Interviewer: A cysteine in a loop stands out on this target, a bacterial NIF system FeS cluster assembly NifU N-terminal domain-containing protein.

The target sequence is: MKVAEYVKQGLKNFVEAEEEGLKGSCTEGCHRVTVFVKKENGKVVDCKFNATKRCKKLLAITDYMCELVKKKGTEPTKEEILSLFPEEKERDKMENRADIALKALKEALS

The starting design, a 71-residue minibinder, is: GNLKSIREISEEEMSKWFNEFVKQNKKFDDEDAYEYIADKLIKNGYKLDTEEDIEILHDMVDKELKKYRSQ

Predicted structure:
């Protein structure tokens, strides 16, 4: 899947305002993400995020990360996140955005 | 820190950095331009850590992109 296709389908976990729960954030250059997590019995049951709307790679990657976290109950790997986007050619940028999203998630879970 | 406000950058300096970027990159999207200018700002001691700072960055680069694409 392409990032543009993912974003065009609609983000499932994006929020405009701060959410309750465990919070983590990461900023690198012009890329900023904040993640809001709720846990029950040691497992993640909700994952929401805010990020700048101009960073489409970060939006798609973070939204899919939140889908995986909710499905697994725990932090996904970078490889699991990136496996949805094999058609994206800018692999270094895709890896960088996944690192940013995972740093924010790790801070929320720490 | 003693970081400079992003509001203090001149249009001349911004245009210089943007022209550098387009000389180095024959094919790019908007995000490539934002990243290049963000890196330049950070390396030259400008503050870039709030949503307002990032919005100002995006607005300045959008002006350069519009100018470039109108040629």
């Amino acid at each position: 899947m392409k990032v543009a296709e993912y974003v065009k389908q609609g983000l499932k976990n994006f929020v405009e305002a701060e959410e309750e729960g465990l919070k983590g954030s990461c900023t690198e250059g012009c890329h900023r993400v904040t993640v809001f997590v709720k846990k029950e019995n040691g497992k993640v049951v909700d994952c929401k995020f805010n990020a700048t709307k101009r960073c489409k790679k970060l939006l798609a990657i973070t939204d899919y990360m939140c889908e995986l976290v909710k499905k697994k109950g725990t932090e996904p790997t970078k490889e699991e996140i990136l496996s949805l986007f094999p058609e994206e050619k800018e692999r270094d940028k895709m890896e960088n955005r996944a690192d940013i999203a995972l740093k924010a998630l790790k801070e929320a879970l720490s | 820190g003693n970081l400079k406000s992003i509001r203090e950058i001149s249009e001349e300096e911004m245009s210089k950095w943007f022209n550098e970027f387009v000389k180095q990159n024959k094919k790019f999207d908007d995000e490539d331009a934002y990243e290049y200018i963000a890196d330049k700002l950070i390396k030259n001691g400008y503050k870039l850590d709030t949503e307002e700072d990032i919005e100002i960055l995006h607005d300045m680069v959008d002006k350069e992109l519009k100018k470039y694409r109108s040629q």

How much is known about their binding?

Designer: Every structure and outcome here is computed, and none has been tested experimentally. The starting design, our first running best, has no reliable placement on the target.

Interviewer: How does binding shift, if at all, when the binder changes Asp32 to Val, Glu35 to Arg, Ile42 to Leu and Asp59 to Pro?

Designer: Predicted binding shifts downward. The first three changes sit in helix 2, and the proline could disrupt helix 3, but neither design docks convincingly, so the cause is unclear.

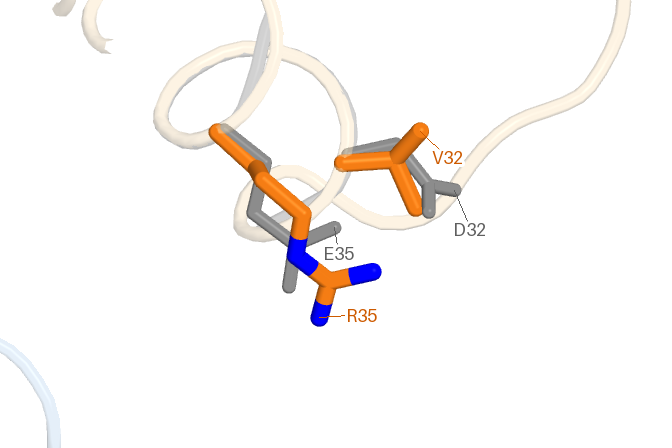
Binder Glu35 to Arg and Asp32 to Val, with the old binder overlaid on the new pose, old side chains gray, new ones orange and no target residue near enough to appear in blue. Only one of the repeated predictions is pictured each time, with dashes for its possible hydrogen bonds; a bond that most other predictions lack is treated as absent in the text.

Interviewer: True or false: the Asp32 to Lys variant binds less tightly than the running best.

Designer: True, it is predicted to bind less tightly. This reverses a charge on helix 2, but there are no dependable contacts to explain the loss.

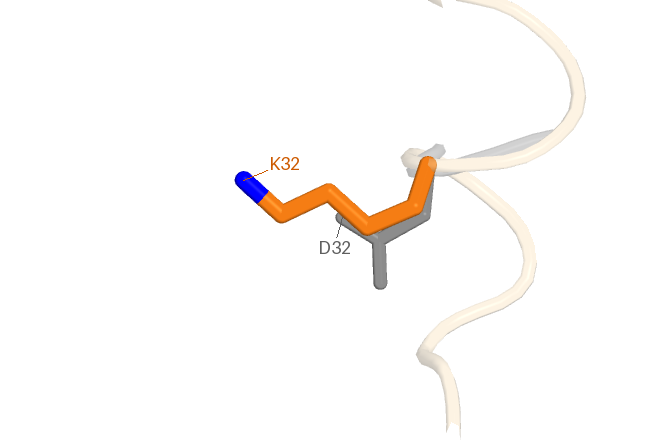
Binder Asp32 to Lys, with the old binder overlaid on the new pose and no target residue nearby.

Interviewer: Is Glu31 to Tyr an improvement or a regression?

Designer: A predicted regression. Trading this helix 2 acid for an aromatic ring leaves the binder's placement unresolved.

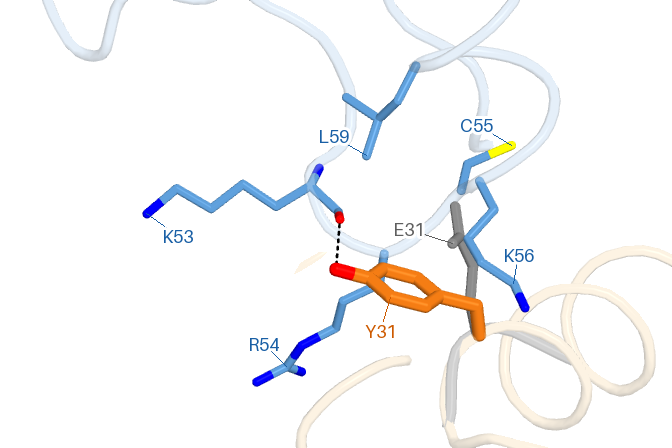
Binder Glu31 to Tyr, overlaid on the new pose near target Arg54, Cys55 and Lys56.

Interviewer: Pick the word for binding with Glu31 to His, Glu55 to Leu, Asp59 to Asn and Asp62 to Ser: stronger or weaker?

Designer: Weaker, as modelled. Helices 2 and 3 lose acids, which may suit the target's basic residues less well, though neither design has a trustworthy pose.

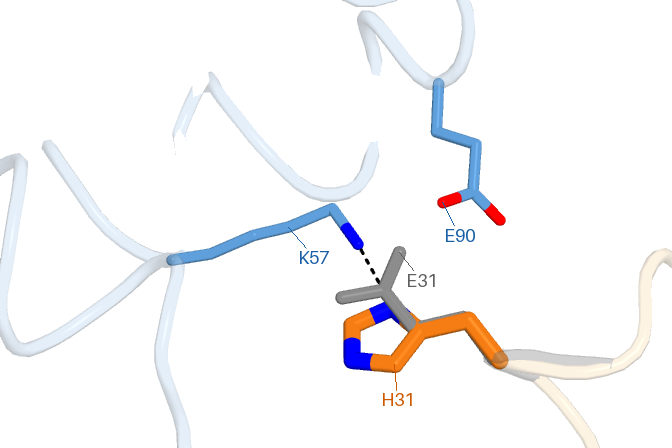
Binder Glu31 to His, overlaid on the new pose near target Lys57 and Glu90.

Interviewer: Would Asn2 to Pro with His58 to Lys be preferred for engaging the target?

Designer: No, the starting design is expected to bind better and stays. One change lies in a loop, the other in helix 3, and without a settled interface I cannot blame either.

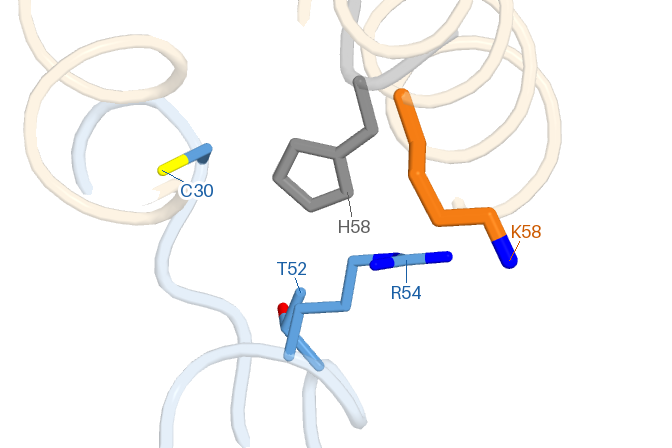
Binder His58 to Lys beside target Cys30, Thr52 and Arg54.

Interviewer: Does His58 to Phe make the association less stable?

Designer: No, the predicted association becomes more stable, and Phe58 is carried forward. With histidine the placement is uncertain; now the binder docks, with the ring against target Cys30, Thr52 and Arg54. A nonpolar ring probably suits the cysteine sulfur, threonine methyl and arginine's hydrocarbon stem better than histidine or lysine does.

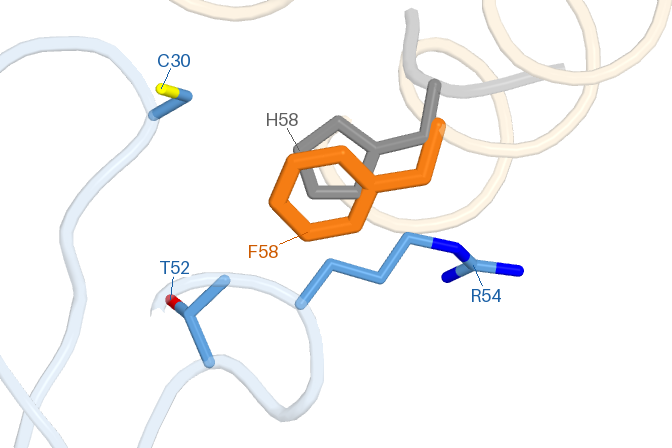
Binder His58 to Phe beside target Cys30, Thr52 and Arg54.

Interviewer: How does binding shift with Asp29 to Asn?

Designer: Predicted binding hardly shifts, so Asp29 stays. This binder loop acid forms a salt bridge with target Lys57 but also lies near target Glu90. Asparagine only grazes that glutamate, so losing attraction and repulsion together may cancel out.

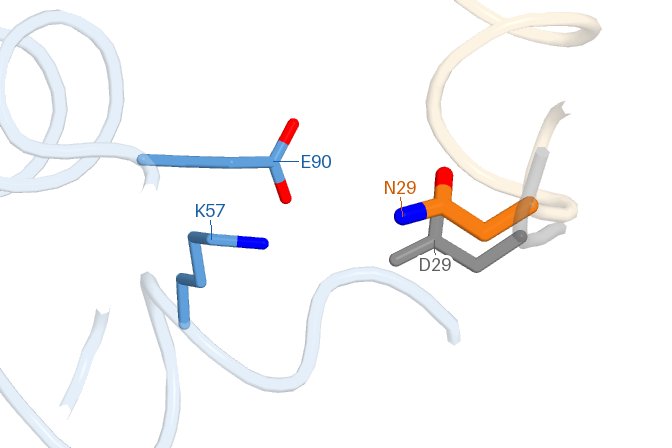
Binder Asp29 to Asn near target Lys57 and Glu90.

Interviewer: True or false: Glu31 to Gln with Phe58 to Tyr binds less tightly than the running best.

Designer: True, in the prediction. Beforehand, binder Glu31 rests on target Cys55 and pairs with target Lys57 and Arg97, while binder Phe58 fills its patch. With the acid neutralized and the ring more polar, the pose becomes uncertain. Either change could be responsible.

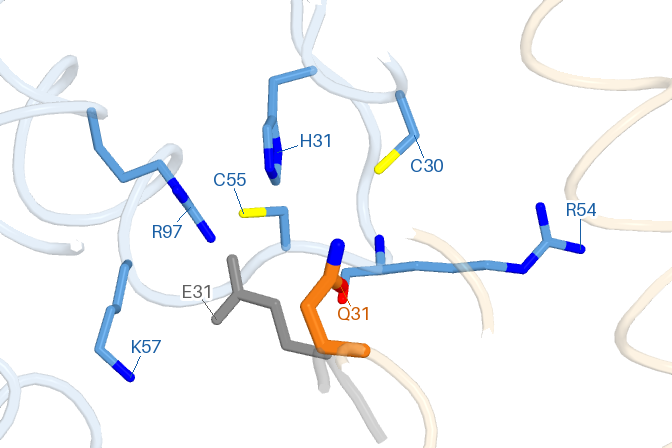
Binder Glu31 to Gln near target Cys55, Lys57 and Arg97.

Interviewer: Take Glu31 to Met, Tyr34 to Val, Glu35 to Phe and Glu51 to Gln together. Improvement or regression?

Designer: A large predicted regression, with no clear docking left. In the running best, binder Glu31 and Glu35 between them reach target Lys57, Lys93 and Arg97, binder Tyr34 leans on target Arg54, and binder Glu51 on target Arg32. Losing charge pairing and packing at once is a plausible cause.

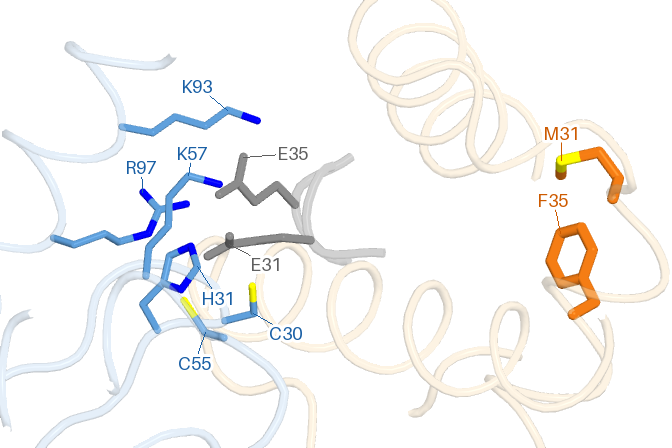
Binder Glu35 to Phe and Glu31 to Met, overlaid on the earlier pose near target His31, Lys57, Lys93 and Arg97.

Interviewer: Stronger or weaker with Glu51 to Phe?

Designer: Stronger, as computed, and it joins the running best. On helix 3, the glutamate lies against only target Arg32, whereas the ring spans target Arg32, Thr34, Asn50, Ala51 and Thr52. Binder Asp49 also gains a backbone hydrogen bond to target Arg32. Covering these strands apparently outweighs the salt bridges that binder Asp29 and Glu31 lose with target Lys57.

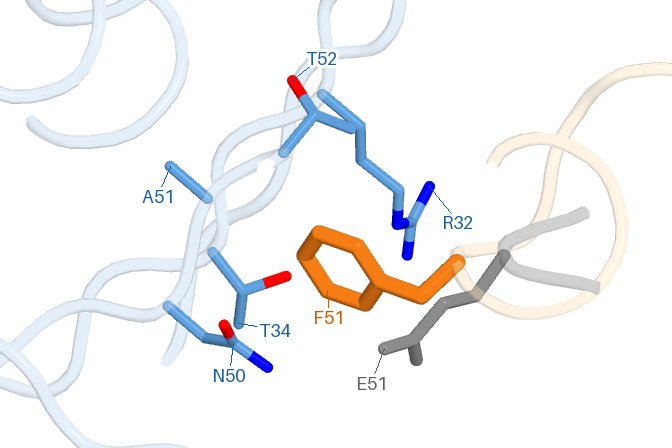
Binder Glu51 to Phe beside target Arg32, Thr34, Asn50, Ala51 and Thr52.

Interviewer: Would the Asp49 to Met variant be preferred?

Designer: No, neither is predicted to bind better, so the running best stands. This loop position keeps its backbone hydrogen bond to target Arg32 and adds one to target Thr27. Binder Glu31 regains target Lys57, but binder Ile54 loses its packing against target Arg32, perhaps offsetting the gains.

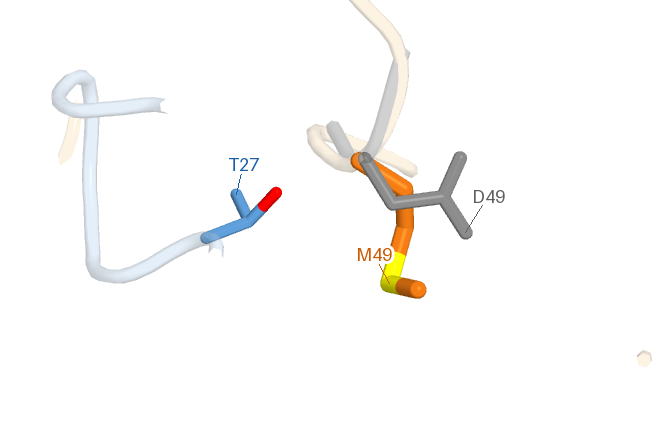
Binder Asp49 to Met beside target Thr27.

Interviewer: Does Asp49 to Met with Asp53 to Glu make the association less stable?

Designer: No, the modelled association becomes more stable, and both are kept. Binder Met49 again adds target Thr27 to its backbone bonding, while position 53, in helix 3, has no lasting contact with either acid. Since methionine alone is neutral, Glu53 seems to help in this combination, possibly because glutamate favors helices more than aspartate does.

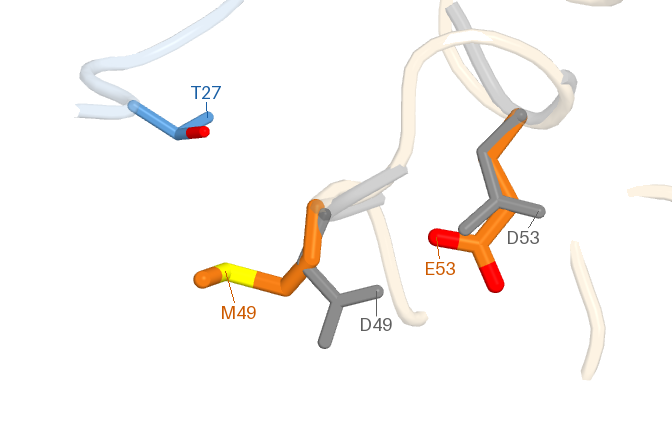
Binder Asp49 to Met and Asp53 to Glu, with target Thr27.

Interviewer: Can you tell me how binding shifts with Lys23 to Ser?

Designer: It stays about level in the prediction, and Lys23 remains. Neither side chain at this helix 1 position engages the target consistently.

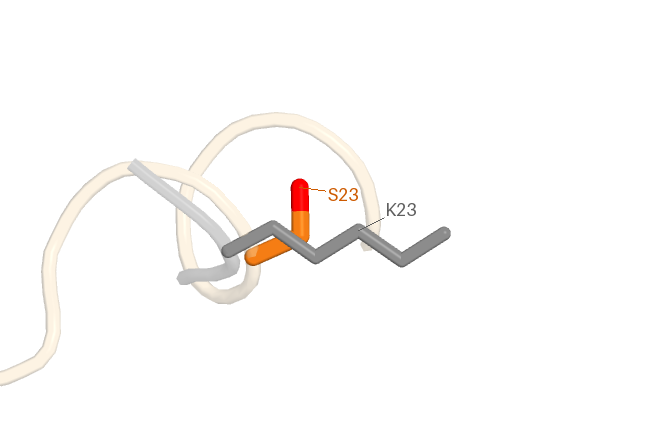
Binder Lys23 to Ser, with no target residue close enough to draw.

Interviewer: True or false: the Glu35 to Gln variant binds less tightly.

Designer: True, predicted binding falls. Binder Glu35 hydrogen-bonds to target His31 and forms salt bridges with target Lys93 and Arg97. Glutamine merely brushes target Cys30 and His31. The two side chains are similar in size, which points to the negative charge as what matters.

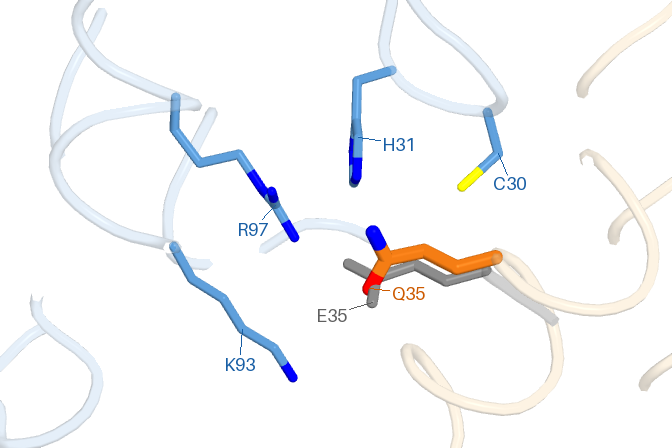
Binder Glu35 to Gln near target Cys30, His31, Lys93 and Arg97.

Interviewer: Are Asn2 to Pro, Glu12 to Lys, Leu57 to Met and Asp59 to Gln together an improvement or a regression?

Designer: A predicted improvement, and all are carried forward. Binder positions 2 and 12, in a loop and helix 1, make no persistent contact. In helix 3, position 57 skims target Cys30 before and after, and position 59 trades a salt bridge with target Arg54 for a light touch. The contacts don't explain the gain.

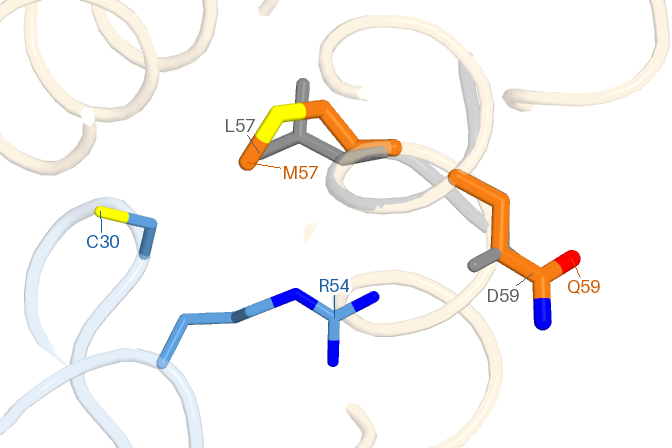
Binder Asp59 to Gln and Leu57 to Met near target Cys30 and Arg54.

Interviewer: Pick the word for Met49 to Asp with Phe51 to Glu: stronger or weaker?

Designer: Much weaker, as modelled. Binder Glu51 forms a salt bridge with target Arg32 but gives up the ring's broad coverage of the strands. Binder position 49 loses its backbone bonds to target Thr27 and Arg32, and binder Ile54 leaves target Thr52. The new charge pair seems poor compensation.

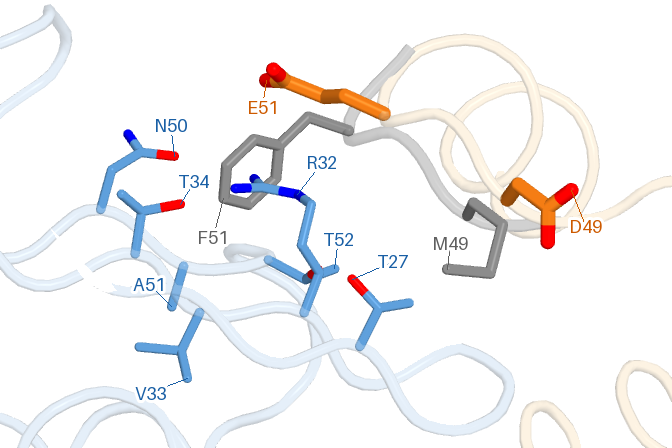
Binder Phe51 to Glu and Met49 to Asp near target Thr27, Arg32, Thr34 and Thr52.

Interviewer: Would Glu31 to Arg be preferred over the running best?

Designer: No, the running best is expected to bind better. Binder Glu31 lies against target His31 and pairs with target Arg97. Arginine instead puts a positive charge near target Lys57, and binder Glu35 loses its hydrogen bond to target His31. Repulsion probably replaces attraction.

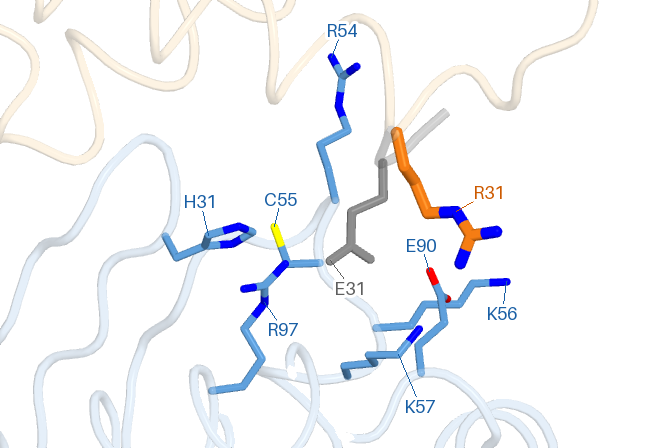
Binder Glu31 to Arg near target His31, Lys57 and Arg97.

Interviewer: Does Phe51 to Asp make the association less stable?

Designer: Yes, the computed association becomes far less stable. Aspartate pairs with target Arg32 but abandons the rest of the ring's footprint. Binder Met49, though unchanged, loses its backbone bonds, suggesting that the ring also holds the neighboring loop against the target.

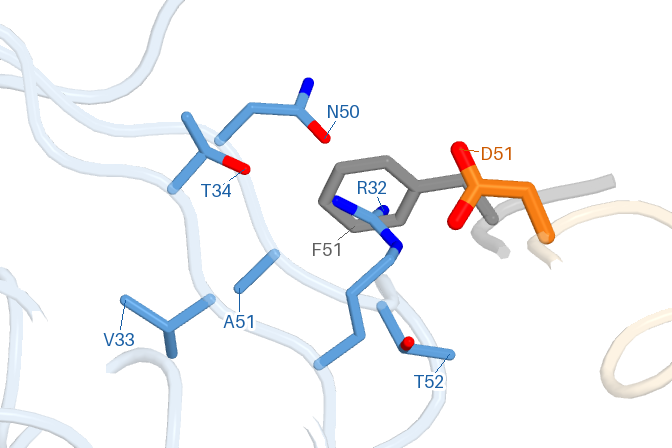
Binder Phe51 to Asp beside target Arg32, Val33, Thr34, Asn50, Ala51 and Thr52.

Interviewer: How does binding shift with Ile9 to Leu, Ser15 to Asp, Phe51 to Glu and Phe58 to Tyr?

Designer: Predicted binding shifts sharply downward. Binder positions 9 and 15, in a loop and helix 1, have no regular target partner. Binder Tyr58 preserves the ring's packing and adds a hydrogen bond to the backbone of target Cys30. Binder Glu51 retains only target Arg32, and the Met49 backbone bonds vanish. Position 51 is the likeliest cause, given the other acidic replacements there, though this variant doesn't isolate it.

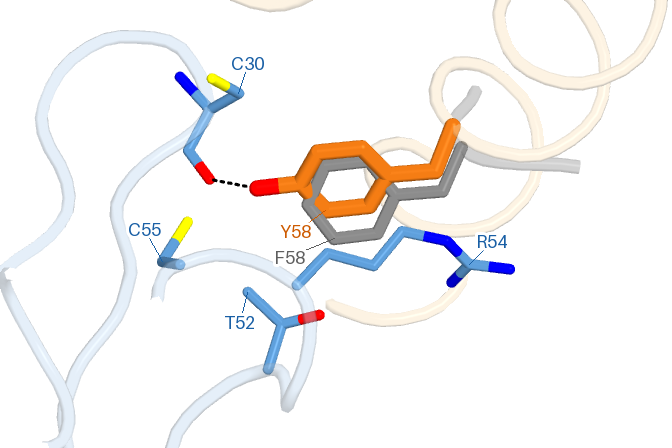
Binder Phe58 to Tyr beside target Cys30, Thr52, Arg54 and Cys55.

Interviewer: Which design is best overall?

Designer: The one combining Asn2 to Pro, Glu12 to Lys, Asp49 to Met, Glu51 to Phe, Asp53 to Glu, Leu57 to Met, His58 to Phe and Asp59 to Gln. It is predicted to bind far better than the start, with a confidently modelled interface.

Its sequence is: GPLKSIREISEKEMSKWFNEFVKQNKKFDDEDAYEYIADKLIKNGYKLMTFEEIEIMFQMVDKELKKYRSQ

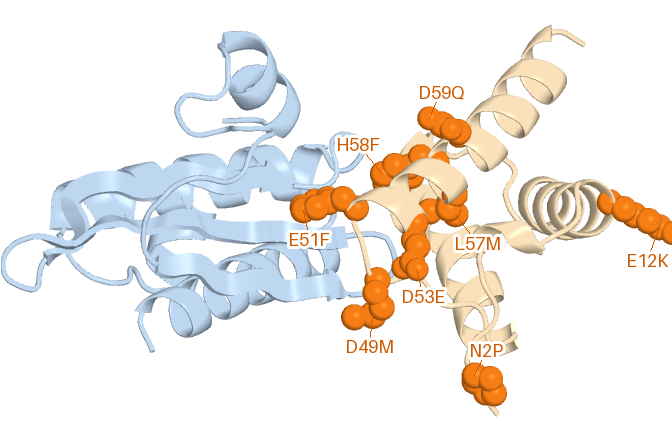
The final complex, with the target pale blue, the binder pale orange and side chains differing from the start as orange spheres.

Interviewer: So what does this target want from a binder?

Designer: The predictions favor aromatic anchors on helix 3: binder Phe51 across the target strands around Arg32 and Asn50, and binder Phe58 against target Cys30, Thr52 and Arg54, with binder Ile54 packing between them. The binder's loop at position 49 adds backbone hydrogen bonds.

They also favor acids facing basic residues. Binder Glu31, Asp32 and Glu35 meet the target's Lys93 and Arg97 patch, while binder Glu55 and Asp62 pair with target Arg54, although those last two acids are never changed alone.

They argue against neutralizing binder Glu35, putting positive charge at binder position 31 or 32, and especially replacing Phe51 with an acid. Even beside a target arginine, that position is predicted to do far better with broad nonpolar packing than with a salt bridge.